Nanobody variants against a bacterial MoaD/ThiS family protein

Target, a bacterial MoaD/ThiS family protein: MIIVNFFTTLRSYLKSRQARIYAEDITILELLQRCEIETGKALVSKLIAEDGTLIPGVMILINGQNILHLQGIRTIVRNGADVAIFPPKSTE

Starting nanobody, numbered sequentially rather than by an antibody scheme: EVQLVESGGGLVQPGRSLTLSCAASGFTVDFYMMGWYRQAPGKQRELVAAIEIGDTFYADSVKGRFTISRDNAKNSIYLQMNSLRPEDTALYYCAAISDEENEMYWGQGTQVTVSS

Predicted complex (target, then binder):
Amino acid sequence: MIIVNFFTTLRSYLKSRQARIYAEDITILELLQRCEIETGKALVSKLIAEDGTLIPGVMILINGQNILHLQGIRTIVRNGADVAIFPPKSTE
Amino acid sequence: EVQLVESGGGLVQPGRSLTLSCAASGFTVDFYMMGWYRQAPGKQRELVAAIEIGDTFYADSVKGRFTISRDNAKNSIYLQMNSLRPEDTALYYCAAISDEENEMYWGQGTQVTVSS
């Protein structure tokens, strides 16, 4: 089971603090698509640009490691991983 | 430079309490996100608790037993760990996300061992 924790404004948008995804090895992109199924809300389009890059200010961590230092949205998430998702910071 | 220094780890019996501290320098703790991760031998690192402006997070395994808090005057966060269990044994890391870089910063870790 992969635990996906949502932070800041994502919690109120998704009306959920977390999603539990049952998978062995899936990409971050696939994980986000499954989170859309679980929450019933669009998520990929909120976090990922048309060209497949993360929208500026988005942070996605696998066991505390930022996927920008890995393989981005193609990074494999293993069973038992802890994933944290932060939307762009809100400025005043 | 950003530095996070953990303290408060140790060996305790099951059912006892510990308080972990993390002092931050090079930024303030009140403007984004700070938290605690832990890693037990042979397991993946997991998020235990986090504190942001106006909200907190707790892993299900620690809810009701652990409390995260922040002291802006001391630029520090704390993890109060009550009713400790052998499965809480791990290396506990303080972690922070700064406003400026959107990057994770890590402390060196403090060992918590819960054993008879």

All structures and binding outcomes here were computed, and none was tested by experiment.

Trial 1. E103L replaced a CDR3 glutamate that only grazed target Met59 and His69. It was predicted to impair binding severely against the starting design, which remained the reference, or best design so far. No reliable pose emerged, a result that the glutamate's marginal contacts did not explain.

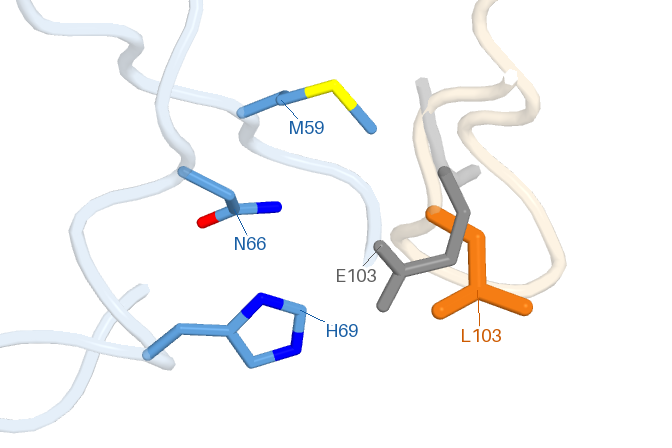
E103L near target Met59, Asn66 and His69, with the old side chain gray, the new one orange and target residues blue. Here and below, any dashes link polar atoms that lie close in one sampled model; some don't hold up in repeat predictions, and the text doesn't count them.

Trial 2. E52D and F57M altered CDR2, where Glu52 touched target Thr8 and formed a salt bridge with Arg11, and Phe57 lay against target Asn5 and Phe7. Predicted binding was greatly impaired. The complex could not be modelled confidently, and neither edit could be blamed individually.

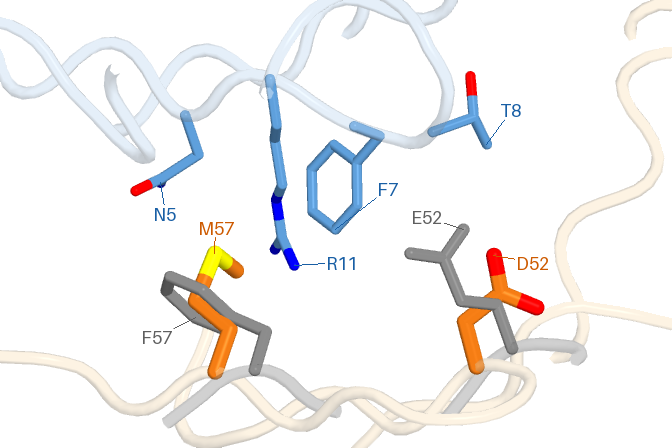
E52D and F57M near target Asn5, Phe7, Thr8 and Arg11.

Trial 3. F57T alone removed the ring lying on target Asn5 and Phe7. This was predicted to improve binding greatly, and the variant became the reference. Thr57 still touched Phe7 and hydrogen-bonded to target Arg11, suggesting that a small, partly polar residue suited this boundary between aromatic and charged surface.

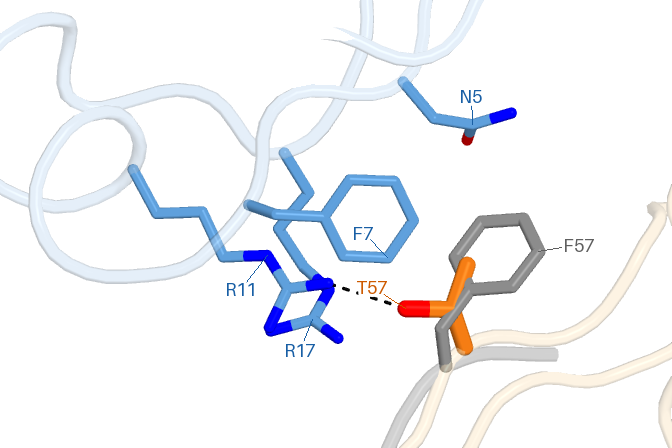
F57T near target Asn5, Phe7, Arg11 and Arg17.

Trial 4. In CDR3, D99G removed a salt bridge to target Lys89, and M104Y replaced a methionine resting on target Leu61. The pair was predicted to impair binding. Gly99 scarcely reached Lys89, and Tyr104 lay against target Gly64 instead of Leu61. Either loss, or glycine's flexibility, could have been responsible.

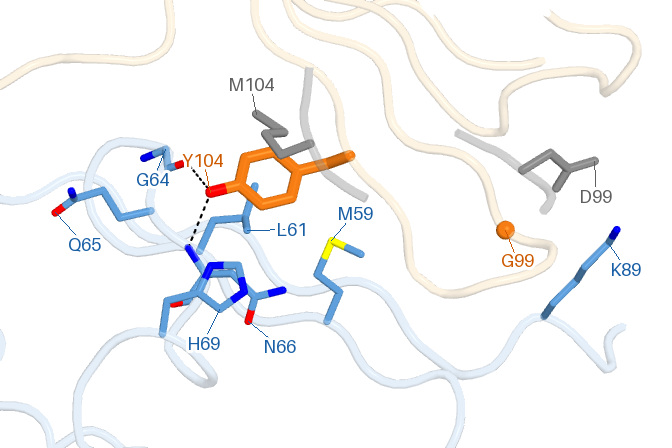
D99G and M104Y near target Leu61, Gly64 and Lys89.

Trial 5. Y32D replaced a CDR1 tyrosine touching target Phe86, and T57D the threonine contacting target Phe7 and Arg11. The prediction was for much impaired binding. Asp32 formed a salt bridge with target Lys89, and Asp57 with target Arg11 and Arg17, but neither kept its phenylalanine contact. Binder Tyr37 and Asn102 also lost contacts. The new charge pairs apparently did not make up for the lost packing.

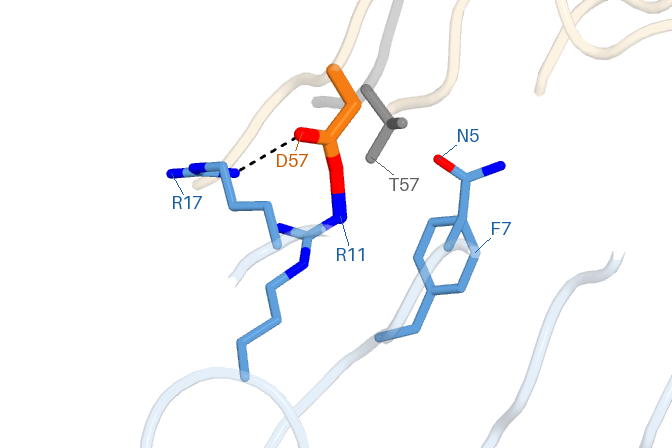
T57D near target Phe7, Arg11 and Arg17.

Trial 6. I97Y enlarged a CDR3 residue seated on target Met59 and Phe86. Predicted binding was essentially unchanged, and the reference stood. Tyr97 kept the same partners, suggesting that this hydrophobic patch could accommodate a ring. Elsewhere, binder Ala50 gained contact with target Phe7, while binder Gln44 and Asn102 lost hydrogen bonds.

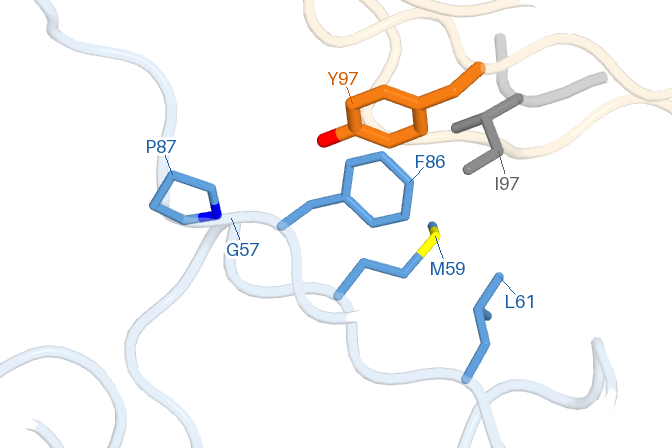
I97Y near target Met59, Leu61 and Phe86.

Trial 7. Y32H changed the tyrosine on target Phe86, and T57I the threonine beside target Phe7 and Arg11. Together they were predicted to impair binding sharply. His32 had no persistent partner, while Ile57 touched target Asn5, Phe7 and Arg11 without hydrogen bonding. Losing either the tyrosine's packing or the threonine's hydroxyl may have mattered.

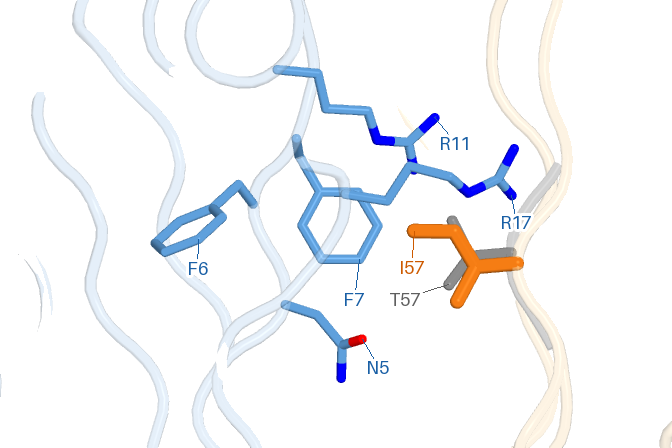
T57I near target Asn5, Phe7 and Arg11.

Trial 8. D55W replaced a CDR2 aspartate paired with target Arg11 and Arg17, and N102A a CDR3 asparagine that touched target Met59 and hydrogen-bonded to the Gly57 backbone. Binding was predicted to be impaired. Trp55 lay against Arg11, Ala102 only brushed Met59, and binder Thr56 and Thr57 lost their hydrogen bonds to the arginines. Lost polar contacts in either loop were a plausible cause.

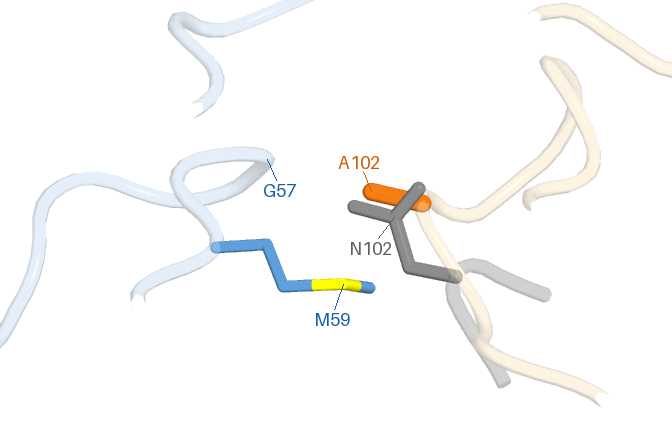
N102A near target Gly57 and Met59.

Trial 9. A50Y and T57W placed rings in CDR2, where Ala50 just reached target Phe7 and Thr57 contacted target Phe7 and Arg11. A severe impairment of binding was predicted. No dependable pose was found, possibly because there was too little room for such bulk around Phe7.

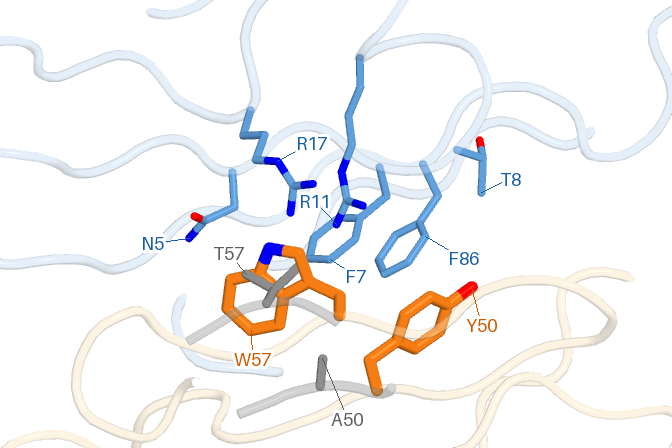
A50Y and T57W near target Phe7, Arg11 and Phe86.

Trial 10. T57S removed a methyl group from the threonine contacting target Phe7 and Arg11. It was predicted to impair binding greatly. Ser57 kept the Arg11 hydrogen bond but no longer touched Phe7, and binder Asn102 lost its bond to target Gly57. The hydroxyl alone therefore seemed insufficient without the methyl's packing.

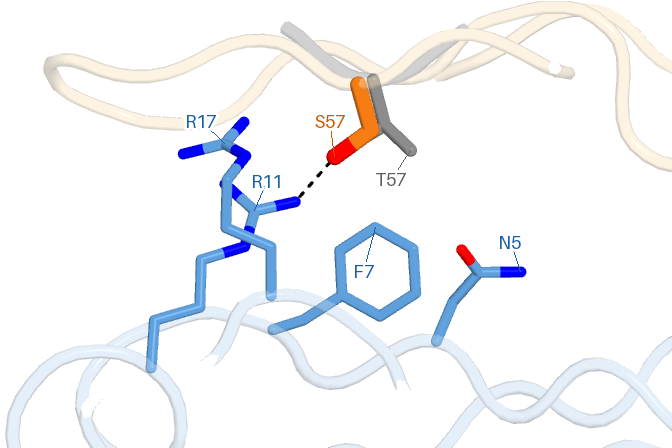
T57S near target Phe7 and Arg11.

Trial 11. Y32L replaced the tyrosine on target Phe86, and D55Q neutralized the aspartate paired with target Arg11 and Arg17. Little change in binding was predicted, and neither edit was kept. Leu32 met target Thr8, while Gln55 lay against Arg11 and hydrogen-bonded to it. A neutral polar contact may have stood in for the salt bridges, unless Leu32 offset their loss.

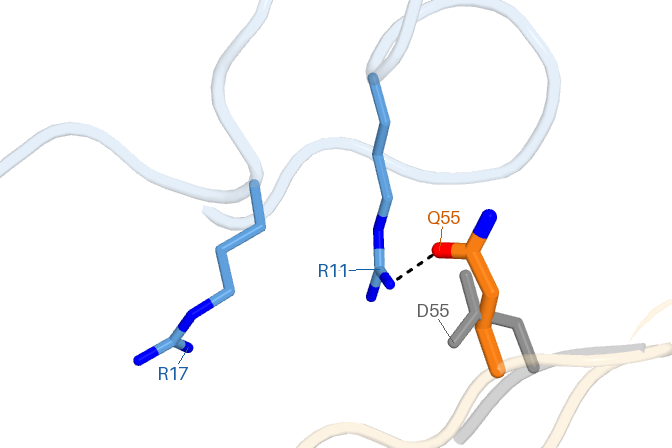
D55Q near target Arg11 and Arg17.

Trial 12. D99Q and N102Q lengthened CDR3 side chains, of which Asp99 had paired with target Lys89 and Asn102 had contacted target Gly57 and Met59. The edits were predicted to improve binding, and both entered the reference. Gln99 hydrogen-bonded to the target backbone at Gly57 and Pro87 and packed against Met59, Phe86 and Lys89. Gln102 bonded to the target Val58 backbone, touched Leu68 and used its own backbone to bond with Asn66. The longer amides probably reached backbone groups more readily, although their contributions were not separated.

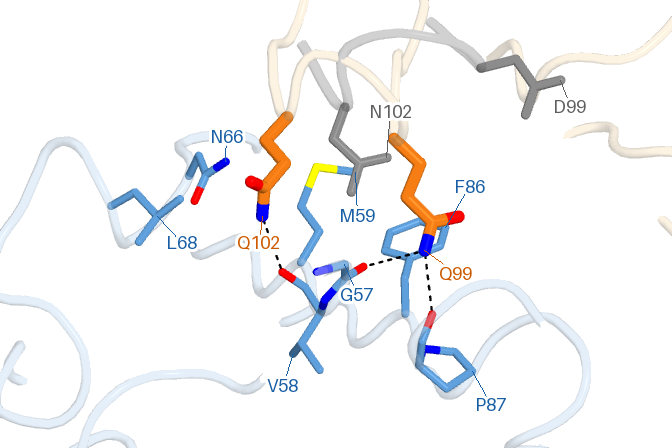
D99Q and N102Q near target Gly57, Val58, Asn66 and Pro87.

Trial 13. T57I changed the threonine at target Phe7 and Arg11, and Q102H the glutamine at target Val58, Asn66 and Leu68. Predicted binding was strongly impaired. Ile57 kept its packing without the Arg11 hydrogen bond, and His102 lost only the Val58 bond. The similar result in trial 7 cast suspicion on Ile57, though it was never tested alone.

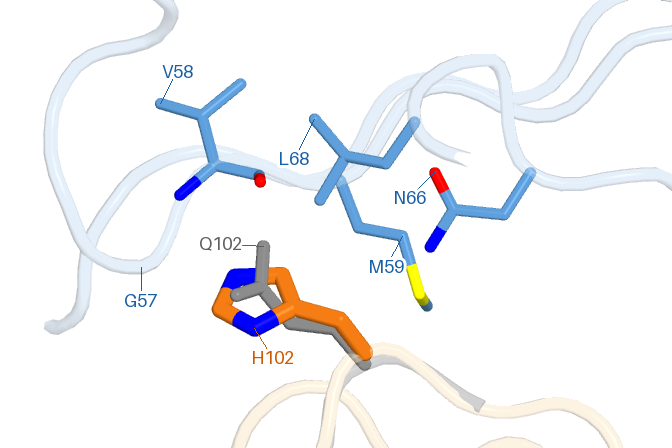
Q102H near target Val58, Asn66 and Leu68.

Trial 14. Q102I replaced the same glutamine, hydrogen-bonded to target Val58 and Asn66, and M104H the methionine on target Leu61 and Gly64. This combination was predicted to impair binding heavily. Ile102 merely packed against target Gly57 and Met59, while His104 left Leu61, bonded to the Gly64 backbone and touched target Gln65 and Asn66. Binder Thr57 and Gln99 lost contacts too, suggesting a disturbance that spread across the interface.

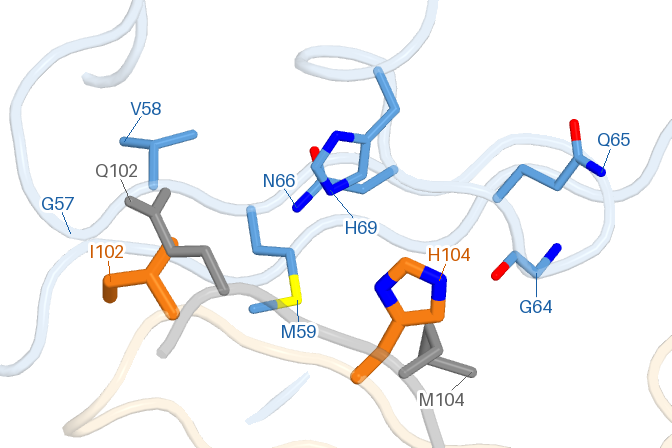
Q102I and M104H near target Val58, Met59, Gly64 and Asn66.

Trial 15. E52Q neutralized the CDR2 glutamate paired with target Arg11, and E103R reversed the charge of a CDR3 glutamate now hydrogen-bonded to target His69. Binding was predicted to be severely impaired, and the nanobody could not be placed reliably. Losing negative charge beside Arg11 was one possible cause, but position 103 had also been sensitive in trial 1.

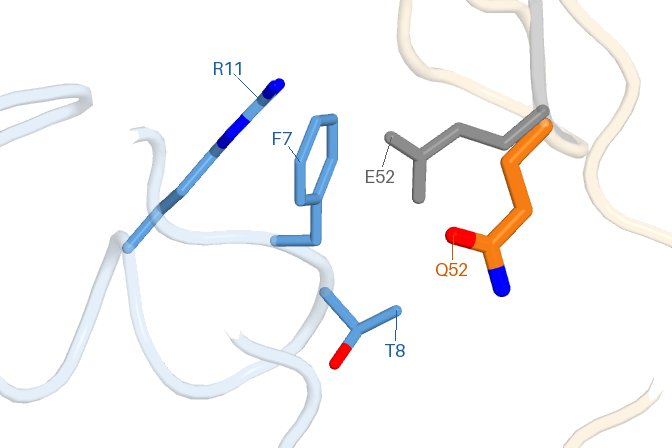
E52Q near target Phe7, Thr8 and Arg11.

Trial 16. I97L reshaped the CDR3 residue on target Met59 and Phe86, and Q99D reverted the glutamine bonded to target Gly57 and Pro87. Predicted binding stayed about level, so the reference was retained. Leu97 additionally reached target Leu61, while Asp99 traded the backbone bonds for a salt bridge to target Lys89. Gains and losses, including others elsewhere, may have balanced.

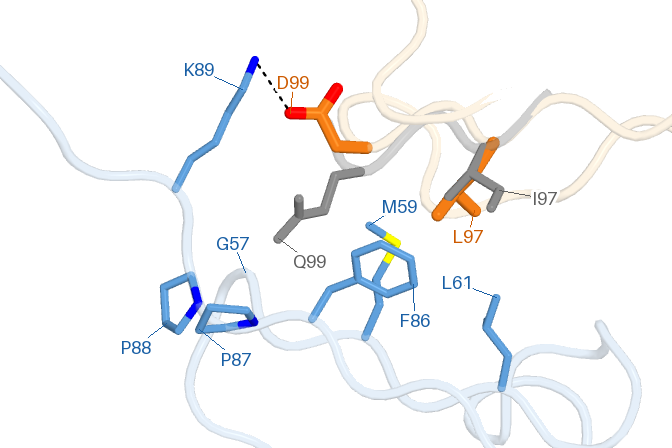
I97L and Q99D near target Met59, Leu61, Phe86 and Lys89.

Trial 17. Y32D replaced a CDR1 tyrosine that now lacked a stable contact, and E52D shortened the CDR2 glutamate paired with target Arg11. Improved binding was predicted, making this the reference. Asp32 formed a salt bridge with target Lys89. Asp52 kept its Arg11 pairing, packed against target Phe7 and Thr8, and bonded to the Thr8 backbone. Binder Thr57 lost its Arg11 bond but gained contact with target Asn5. Each edit had earlier fared poorly beside a change at position 57, so those companion edits or the earlier backgrounds probably explained the difference.

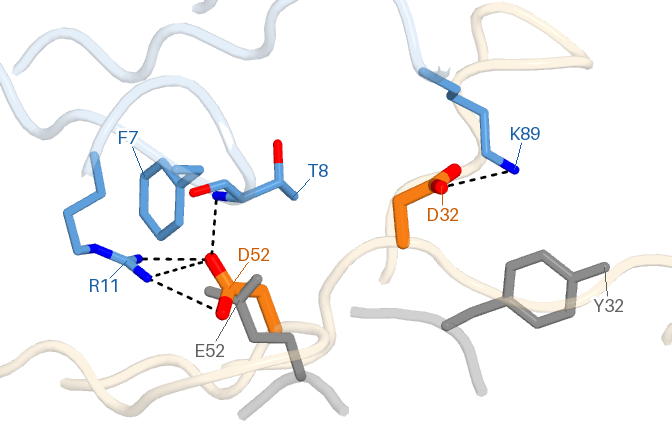
Y32D and E52D near target Phe7, Thr8, Arg11 and Lys89.

Trial 18. Q102N shortened the CDR3 glutamine bonded to the target Val58 backbone. It was predicted to leave binding much the same and was not carried forward. Asn102 hydrogen-bonded to target Asn66 instead, suggesting that either amide could find a partner here.

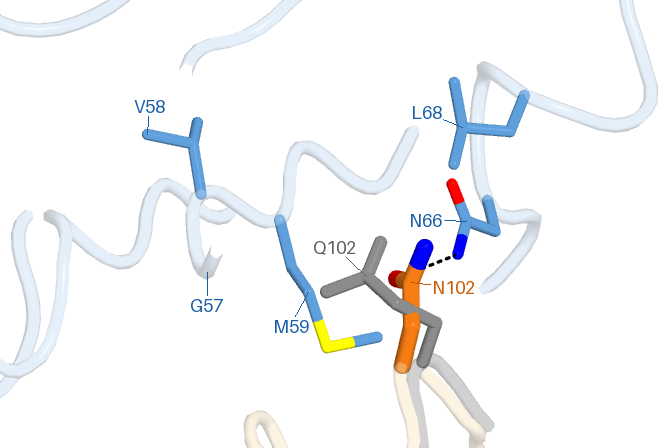
Q102N near target Val58 and Asn66.

Trial 19. D52K reversed the charge of the CDR2 aspartate contacting target Phe7, Thr8 and Arg11. The edit was predicted to impair binding drastically. No credible pose remained, consistent with repulsion from Arg11 and a poor fit for the longer side chain.

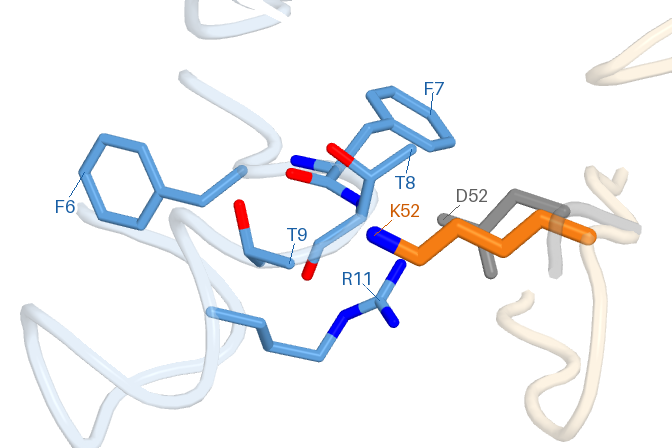
D52K laid onto the earlier design's pose, near target Phe7, Thr8 and Arg11.

The best design came from trial 17 and carried Y32D, E52D, F57T, D99Q and N102Q. Its interface was modelled with confidence, and its predicted binding was far better than that of the starting design.

Final nanobody: EVQLVESGGGLVQPGRSLTLSCAASGFTVDFDMMGWYRQAPGKQRELVAAIDIGDTTYADSVKGRFTISRDNAKNSIYLQMNSLRPEDTALYYCAAISQEEQEMYWGQGTQVTVSS

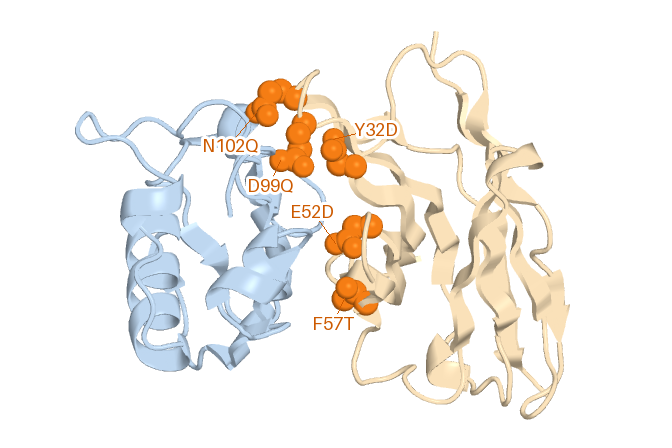
The final complex, with the target pale blue, the binder pale orange and side chains that differ from the start as orange spheres.

The predictions favored compact CDR2 side chains around target Phe7, Thr8 and Arg11. The clearest preferences were for an acidic residue at binder position 52 and for threonine at 57, where it far outperformed both phenylalanine and serine. Position 55 appeared to accept aspartate or glutamine facing the target's arginines, and an aspartate at CDR1 position 32 complemented target Lys89 in the final design.

In CDR3, the predictions favored hydrophobic residues at 97 and 104 over target Met59, Leu61 and Phe86, and a hydrogen-bonding amide at 102. Glutamine at 99 reached the target backbone, although aspartate did about as well alongside Leu97. Binder Met33 on target Phe7 and Phe86, and framework Tyr37 and Trp106 on target Gly64, also formed part of the interface but were never varied.

The predictions argued against lysine at binder position 52, serine at 57 and leucine at 103. Less certainly, because the edits came in pairs, they disfavored rings at 50 and 104, nonpolar residues at 102, and the other replacements tried for Thr57. New salt bridges did not rescue predicted binding when packing on the target's phenylalanines was lost.